The starting design was a 112-residue nanobody modelled against a germin-like protein from land plants. It lay across the target's N-terminal strands, using all three CDRs and part of its framework, with CDR1 reaching the target's C-terminus.

Target sequence: MALLQYPPGTVNPPHTHPRGTELLFIIEGTLEVGLVDTTNKLFTNVLYKGDIFAFPKGLVHFQINNDKYQTVTALAAFSSSNAGLVRLPNTLFNSSAPISDEVLEISFGVSGDVVKALRAQFA

Starting nanobody: EVQLVESGGGLVQAGGSLRLSCVASGISLKHAQVAWYRQPPGNERDWVATIYYKRIRYADSVKGRFTVSRDNAKNTLYLQMNSLEPEDTATYYCWDLENQIWGQGTLVTVSS

Predicted structure:
Amino acid sequence: MALLQYPPGTVNPPHTHPRGTELLFIIEGTLEVGLVDTTNKLFTNVLYKGDIFAFPKGLVHFQINNDKYQTVTALAAFSSSNAGLVRLPNTLFNSSAPISDEVLEISFGVSGDVVKALRAQFA
Amino acid sequence: EVQLVESGGGLVQAGGSLRLSCVASGISLKHAQVAWYRQPPGNERDWVATIYYKRIRYADSVKGRFTVSRDNAKNTLYLQMNSLEPEDTATYYCWDLENQIWGQGTLVTVSS
């Protein structure tokens, strides 16, 4: 199990745990969470002290602390000692060898200027 | 191994200024969500400020007096503290969201 803290205004960006389901328990504060299933349906919830939420293995999810002042404290447990982590923004725009502009332009349906701007945020 | 190391703490008179540093290794602060916290003697840690890319937030108690900045070339986060008051006395910590780690802290004492 791991003790997690989310300072005010922070986000754990969209990510996956390829090899483990995560169970999250709120100790203190209020945390908004989101989960996207394989049909691209978004499920969101606001979790309060004592609430539990499960992030199924492999699904894209995120957490955000929208509170202005309070840090959120939570416990996380994983179904695997090696759950893994794929952080989508970093994987797409800051991999060690870059995904080509062509792949990203086609995949997102955007111009090279947009792809370049997104990469620059990670450079 | 990911490490955060704070420095720059010390004794300063009320109304004075001090700049704290947090040097990171094993992560790039450019991409990190990093926060400053402080722990007054005998009290819990209080959030001070958070930085993520260009998004910066401050606790109301320090807004206008404290400024966070980052030097990506030195992989260092700064906390500029102006107009210090005795209630700002605390051990100041930097903290990284992704790795859930704290630095060792640096003590700031503000005397009247």
């Amino acid at each position: 199990m791991a003790l997690l803290q989310y300072p005010p205004g922070t986000v754990n960006p969209p990510h996956t745990h390829p090899r483990g389901t995560e169970l999250l328990f709120i100790i203190e504060g209020t945390l908004e969470v989101g989960l996207v299933d394989t049909t691209n349906k978004l499920f969101t919830n606001v979790l309060y002290k004592g609430d539990i939420f499960a992030f199924p293995k492999g699904l894209v999810h995120f957490q955000i602390n929208n509170d202005k002042y309070q840090t959120v404290t939570a416990l996380a447990a994983f179904s695997s000692s090696n759950a893994g982590l794929v952080r989508l923004p970093n994987t797409l725009f800051n991999s060690s060898a870059p995904i080509s502009d062509e792949v990203l332009e086609i995949s997102f349906g955007v111009s090279g200027d947009v792809v370049k701007a997104l990469r620059a945020q990670f450079a | 191994e990911v490490q955060l190391v704070e420095s720059g703490g010390g004794l300063v008179q009320a109304g004075g200024s001090l700049r704290l540093s947090c040097v990171a290794s094993g992560i790039s602060l450019k991409h990190a969500q990093v926060a400053w916290y402080r722990q007054p003697p005998g009290n819990e840690r209080d959030w001070v400020a958070t930085i993520y890319y260009k998004r910066i937030r401050y606790a109301d108690s320090v807004k206008g007096r404290f400024t966070v900045s980052r030097d990506n070339a030195k992989n260092t986060l700064y906390l500029q503290m102006n107009s210090l008051e005795p209630e700002d006395t605390a051990t100041y910590y930097c903290w990284d969201l992704e790795n859930q780690i704290w630095g060792q802290g640096t003590l700031v004492t503000v005397s009247s």

Residues are numbered sequentially along each chain, not by an antibody scheme. Binder A35, Y37 and W95 surrounded target P7, while binder W47 rested against target P8 and Y69. Binder Q33, R55 and Q100 hydrogen-bonded to the target backbone at V11, G9 and Q5, respectively. Binder K30 and H31 held target A123 and F122, and binder E98 formed a salt bridge with target R87.

Each round made one or more replacements in the best nanobody so far, called the template. Every structure here, and every gain, loss or lack of change, was estimated by computation rather than measured.

In round 1, R55V gave a poorer predicted binder. This CDR2 arginine had lain against target G9 and hydrogen-bonded to its backbone, which a valine side chain cannot do. The variant could not be placed reliably on the target, so the missing bond was only a possible cause.

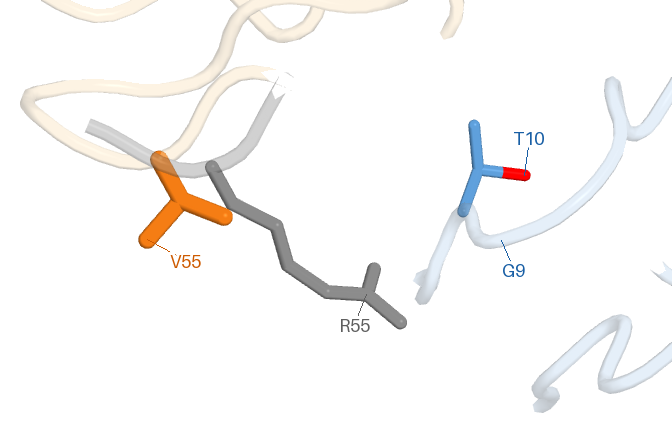
R55V near target G9 and T10, with the old side chain gray, the new one orange and target residues blue. Each close-up shows one of several predicted models, with close polar atoms joined by dashes; the text follows the consensus of the predictions, so the two can differ.

Round 2 combined Y53F+R55S+R57I in CDR2, and predicted affinity was about the same, so the template stayed. Binder S55 gave up target G9, and binder Y52 left target V11. Meanwhile, binder F53 added target Q121 to its contact with F122, and binder I57 shifted from target G9 to P8. The new packing may have offset the losses.

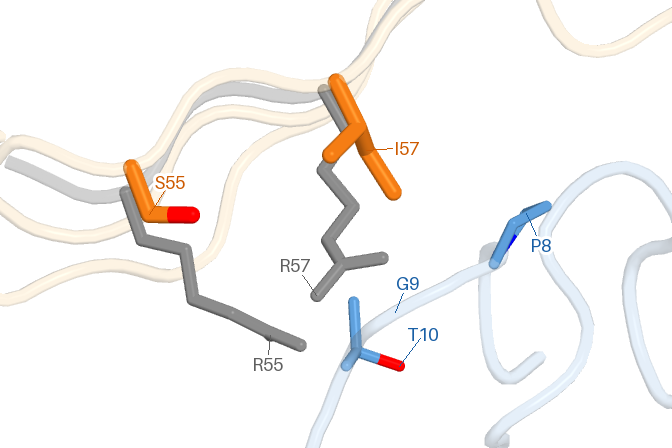
R57I and R55S beside target P8, G9 and T10.

With L97N in round 3, predicted affinity decreased. The CDR3 leucine had leaned on target Y6, whereas asparagine only grazed target Q5 and P7. Framework contacts with target P7 and Y69 also disappeared. A small polar side chain probably could not replace the hydrophobic surface that leucine offered this strand.

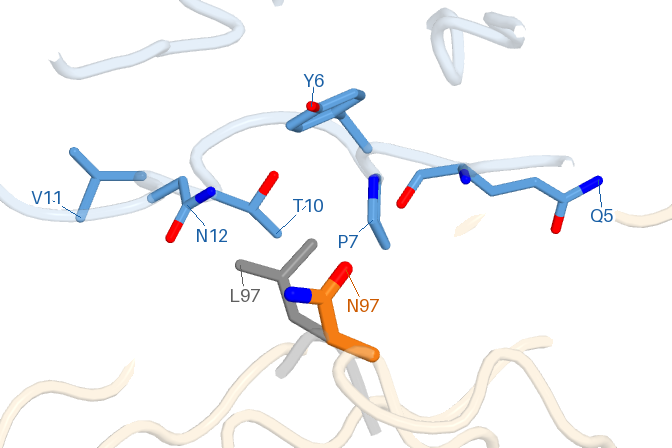
L97N beside the target stretch from Q5 to N12.

Q100N, in round 4, was expected to make a weaker binder. One methylene shorter, this CDR3 residue still touched target L4, but its backbone hydrogen bond moved from target Q5 to L3. Contacts elsewhere were both gained and lost, including the loss of binder Q33's packing against target V11. Glutamine's reach may have suited the seating of the whole nanobody better.

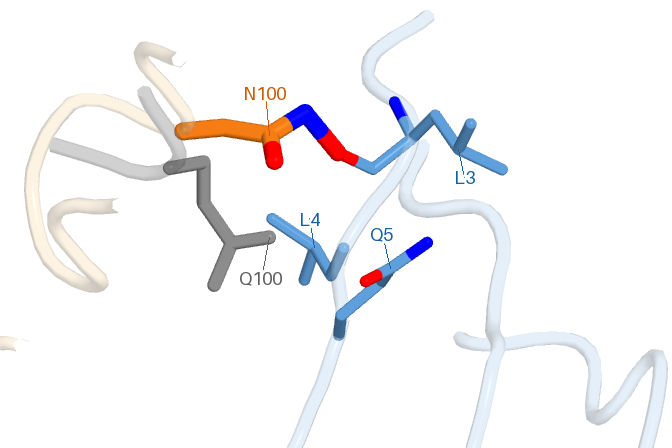
Q100N alongside target L3, L4 and Q5.

Round 5 tried K30M+Q33T+E98Y and produced a poorer predicted binder. In CDR1, M30 still touched target A123 but no longer hydrogen-bonded to it, and T33 lost the bond to target V11. In CDR3, Y98 lay against target P13 and R87 without the salt bridge. Each replacement removed a polar interaction, so none could be blamed alone.

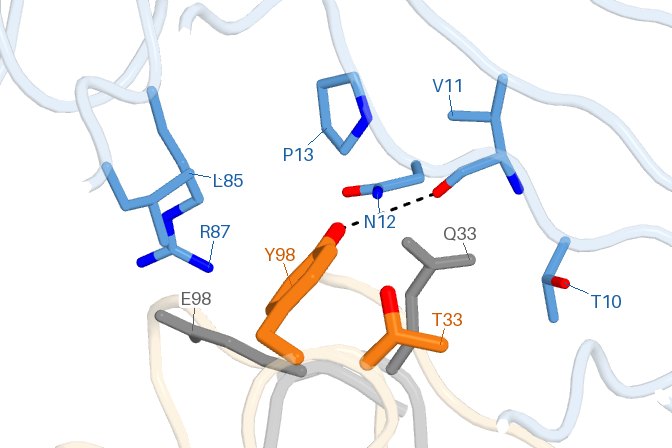
E98Y and Q33T with target T10, V11, P13 and R87.

In round 6, S28N+H31Q+L97M increased predicted affinity and became the template. Binder M97 kept leucine's contact with target Y6 and also reached target T10 and N12. Binder Q31 retained the hydrogen bond to the backbone of target F122, while position 28 had no stable contact before or after. A flexible hydrophobic chain spanning both strands was a plausible explanation, although L97M was never tested alone.

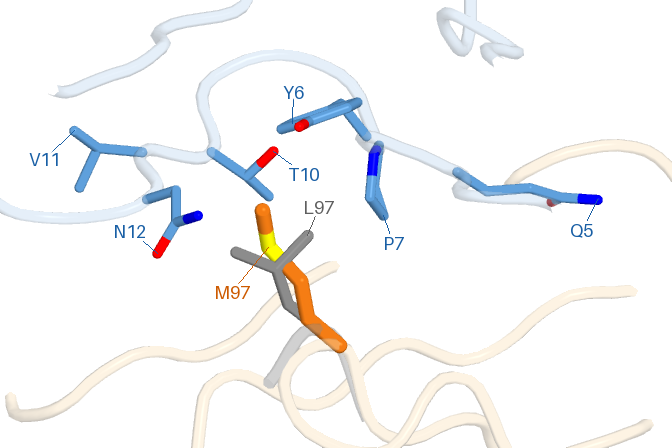
L97M among target residues including Y6, T10 and N12.

Y52R, in round 7, made a better predicted binder and was carried forward. The CDR2 tyrosine had rested on target V11 and P13; arginine instead hydrogen-bonded to the backbone of target G9, as binder R55 gave up its own bond there. Glycine leaves its backbone accessible, which probably suited a long hydrogen-bond donor. CDR1 also gained contacts, including a bond from K30 to the backbone of target A120.

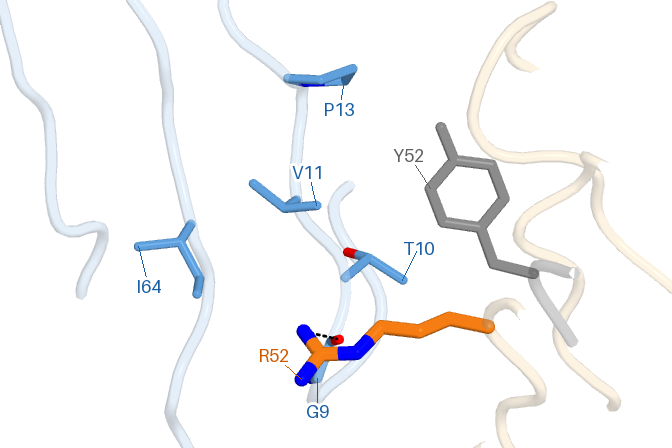
Y52R near target G9, T10, V11 and P13.

Round 8 introduced N28M+W95N, and predicted affinity decreased sharply. The broad ring of W95 in CDR3 had covered target Q5 and P7, but asparagine scarcely reached P7. Binder position 28 lost only a glancing contact with target F122. Aromatic rings fit well against proline, making the lost tryptophan the likelier cause, though the replacements were not separated.

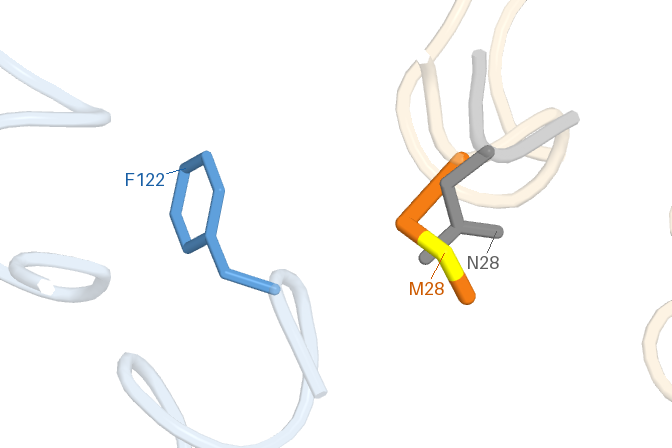
N28M near target F122.

The round 9 variant, N28L+R52W+R57L, was expected to be a much weaker binder. Binder W52 merely brushed target V11 and lost arginine's bond to target G9. Binder L57 stayed against G9 but lost a bond to the backbone of target D67, and binder L28 made no lasting contact. Bonds to target P8 and A120 went too, suggesting a wider loss of grip on the backbone.

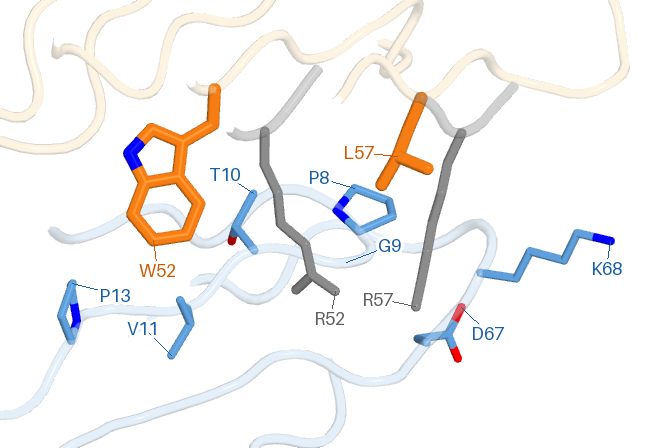
R57L and R52W with target P8, G9, V11 and D67.

In round 10, Y53S+R57L yielded a better predicted binder, which became the template. Binder position 53 had no stable contact as either residue. Binder L57 gave up the bond to target D67 and only skimmed target P8 and G9, while framework W47 gained target K68. These contacts did not readily explain the improvement, but R57L now seemed an unlikely sole cause of the previous round's decline.

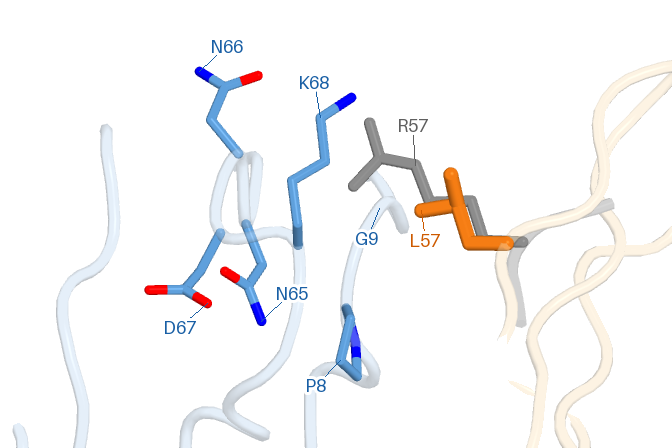
R57L near target P8, G9, D67 and K68.

L29I left predicted affinity essentially unchanged in round 11 and was not kept. Neither isomer made a persistent target contact from this CDR1 position, consistent with a conservative replacement away from the interface.

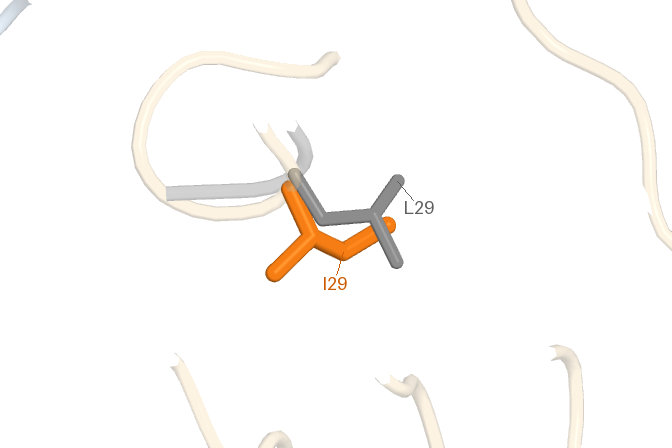
L29I, with no target residue close enough to be drawn.

Round 12 tested Q31R+R52Y+M97F, giving a poorer predicted binder. Binder R31 remained against target Q121 and F122, and binder F97 added target V11 to methionine's contacts. However, binder Y52 touched target G9 without hydrogen-bonding to it, and the framework lost a bond to target Y69 and a contact with target Q5. The extra packing apparently did not make up for these losses.

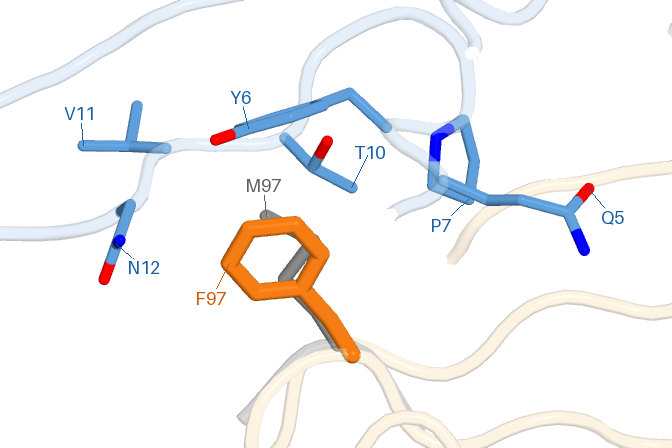
M97F beside target Y6, T10, V11 and N12.

Q33R+L57F, in round 13, greatly decreased predicted affinity. Binder Q33 had fitted against target T10 and V11 and bonded to the V11 backbone, while binder L57 had sat at the edge of target P8 and G9. Larger side chains may have crowded the site, but the modelled complex was too uncertain to show their contacts.

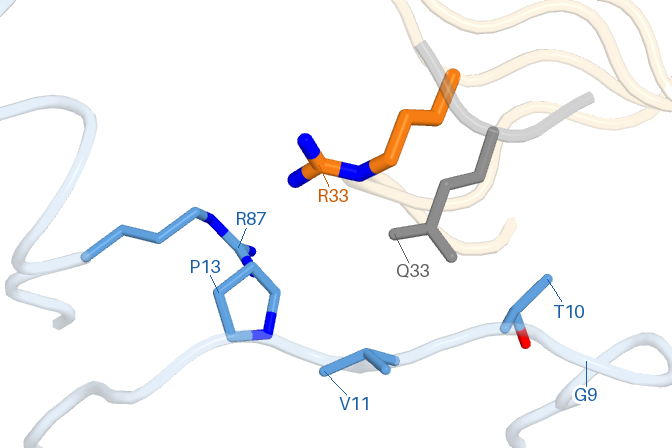
Q33R near target T10, V11, P13 and R87.

Round 14 paired Q31E+R52Y, and the result was a far poorer predicted binder. Binder E31 kept only faint contact with target Q121 and F122, and binder Y52 exchanged the bond to target G9 for a light touch on V11. Both rounds that restored tyrosine thus lost this bond. A negative charge near the target's C-terminal carboxylate may have added a penalty, though Q31E was not isolated.

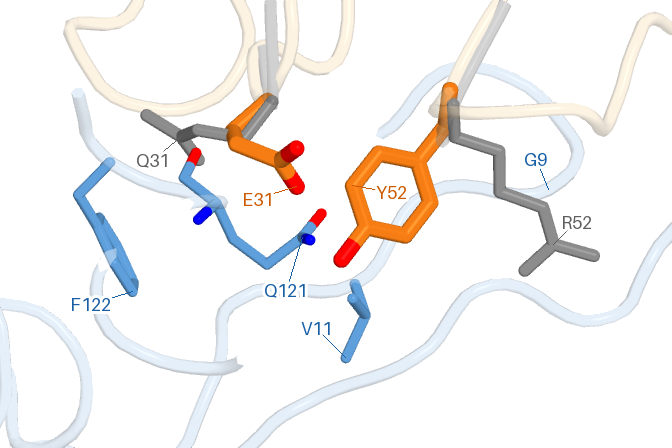
Q31E and R52Y with target G9, V11, Q121 and F122.

With N28A+T50S in round 15, predicted affinity decreased steeply. In the current template, binder N28 hydrogen-bonded to the backbone of target F122 and A123, and alanine lost those bonds. In CDR2, S50 preserved threonine's bond to the backbone of target P8, but nearby binder R52 let go of target G9. Either replacement could have contributed.

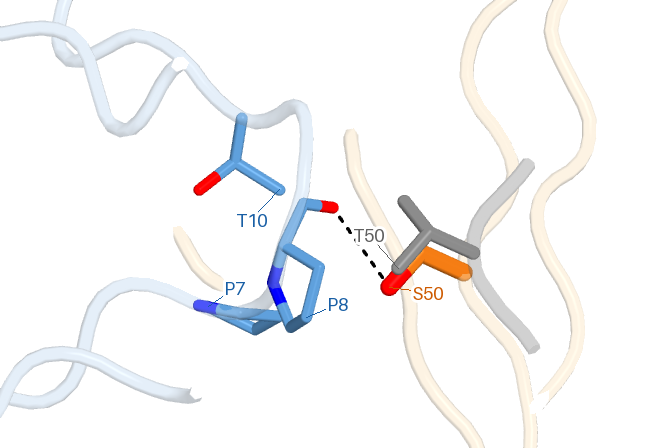
T50S beside target P7, P8 and T10.

Round 16 made T50S alone, which was expected to give a much weaker binder. This replacement was therefore sufficient for a large loss without N28A. Both side chains bonded to the backbone of target P8, so the contacts did not explain it. Threonine's extra methyl group may have oriented the hydroxyl or steadied the binder's own strand.

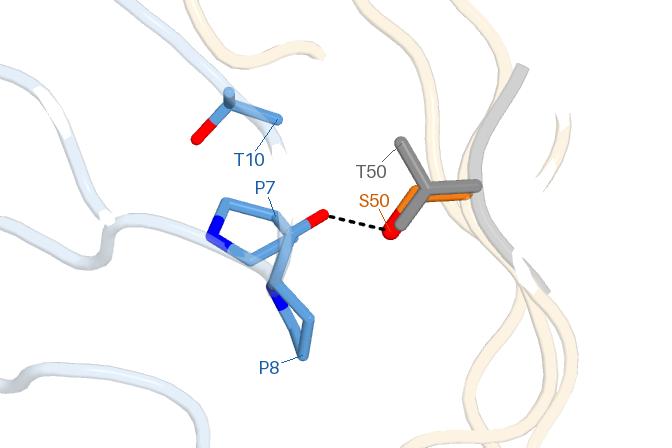
T50S as a single replacement, with target P7, P8 and T10.

In round 17, N28G+R55P increased predicted affinity, and both replacements entered the template. Neither new residue had a stable target contact, and glycine gave up the bonds to target F122 and A123. Elsewhere, binder K30, Y37 and L57 gained contacts with target Q121, Q5 and P8, respectively, perhaps because glycine and proline reshaped the loops. Unlike in round 1, binder R55 had no bond to target G9 left to lose.

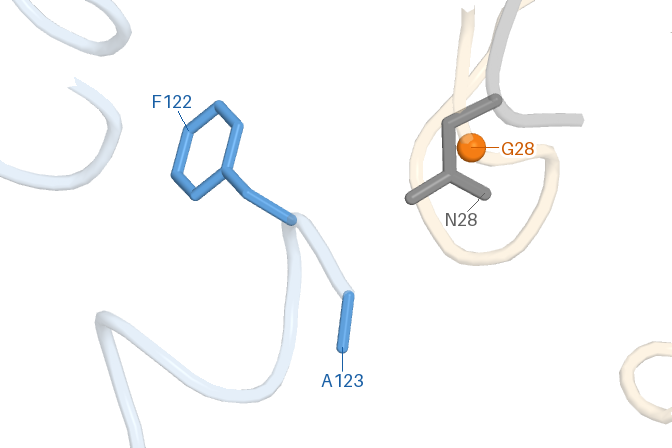
N28G near target F122 and A123.

G28A+L57Q made a poorer predicted binder in round 18. Binder position 28 stayed clear of the target. Binder Q57 traded leucine's packing against target P8 and K68 for a hydrogen bond to the backbone of target G9, while binder R52 lost its hold there. The two donors may have competed, although an effect of alanine on CDR1 could not be excluded.

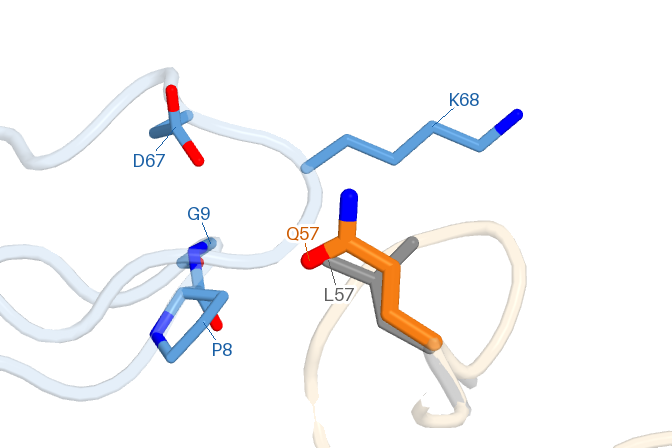
L57Q with target P8, G9, D67 and K68.

The best design overall was the template from round 17, a far better predicted binder than the start, with a confidently modelled interface. Relative to the starting nanobody, it carried S28G+H31Q+Y52R+Y53S+R55P+R57L+L97M.

Final nanobody: EVQLVESGGGLVQAGGSLRLSCVASGIGLKQAQVAWYRQPPGNERDWVATIRSKPILYADSVKGRFTVSRDNAKNTLYLQMNSLEPEDTATYYCWDMENQIWGQGTLVTVSS

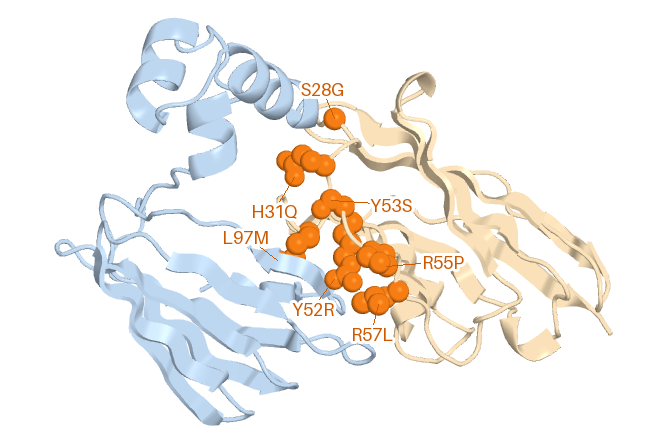
The final complex, with the target pale blue, the binder pale orange and side chains that differ from the start as orange spheres.

Against this target, the predictions favored a binder that covered the P7–P8 loop with nonpolar surface and hydrogen-bonded to the backbone around it. Aromatic binder residues Y37, W47 and W95, with the small A35, supplied that cover. Flexible, hydrophobic M97 extended it to target Y6, T10 and N12, and binder L57 to target K68. For the backbone bonds, the favored binder residues were glutamine at 33 for target V11, threonine at 50 for P8, arginine at 52 for G9 and glutamine at 100 for Q5.

Around this core, the best predicted binder kept acidic E98 opposite target R87, and K30 and neutral Q31 against the target's C-terminal helix. Its positions 28, 53 and 55 needed no direct contact and accepted glycine, serine and proline. The predictions disfavored trimming binder T50 or Q100, placing asparagine at 97 and using an aromatic residue at 52. With less certainty, because these came in combinations, they also argued against replacing binder Q33, W95 or E98, placing an acid at 31, or putting glutamine at 57 to compete with R52.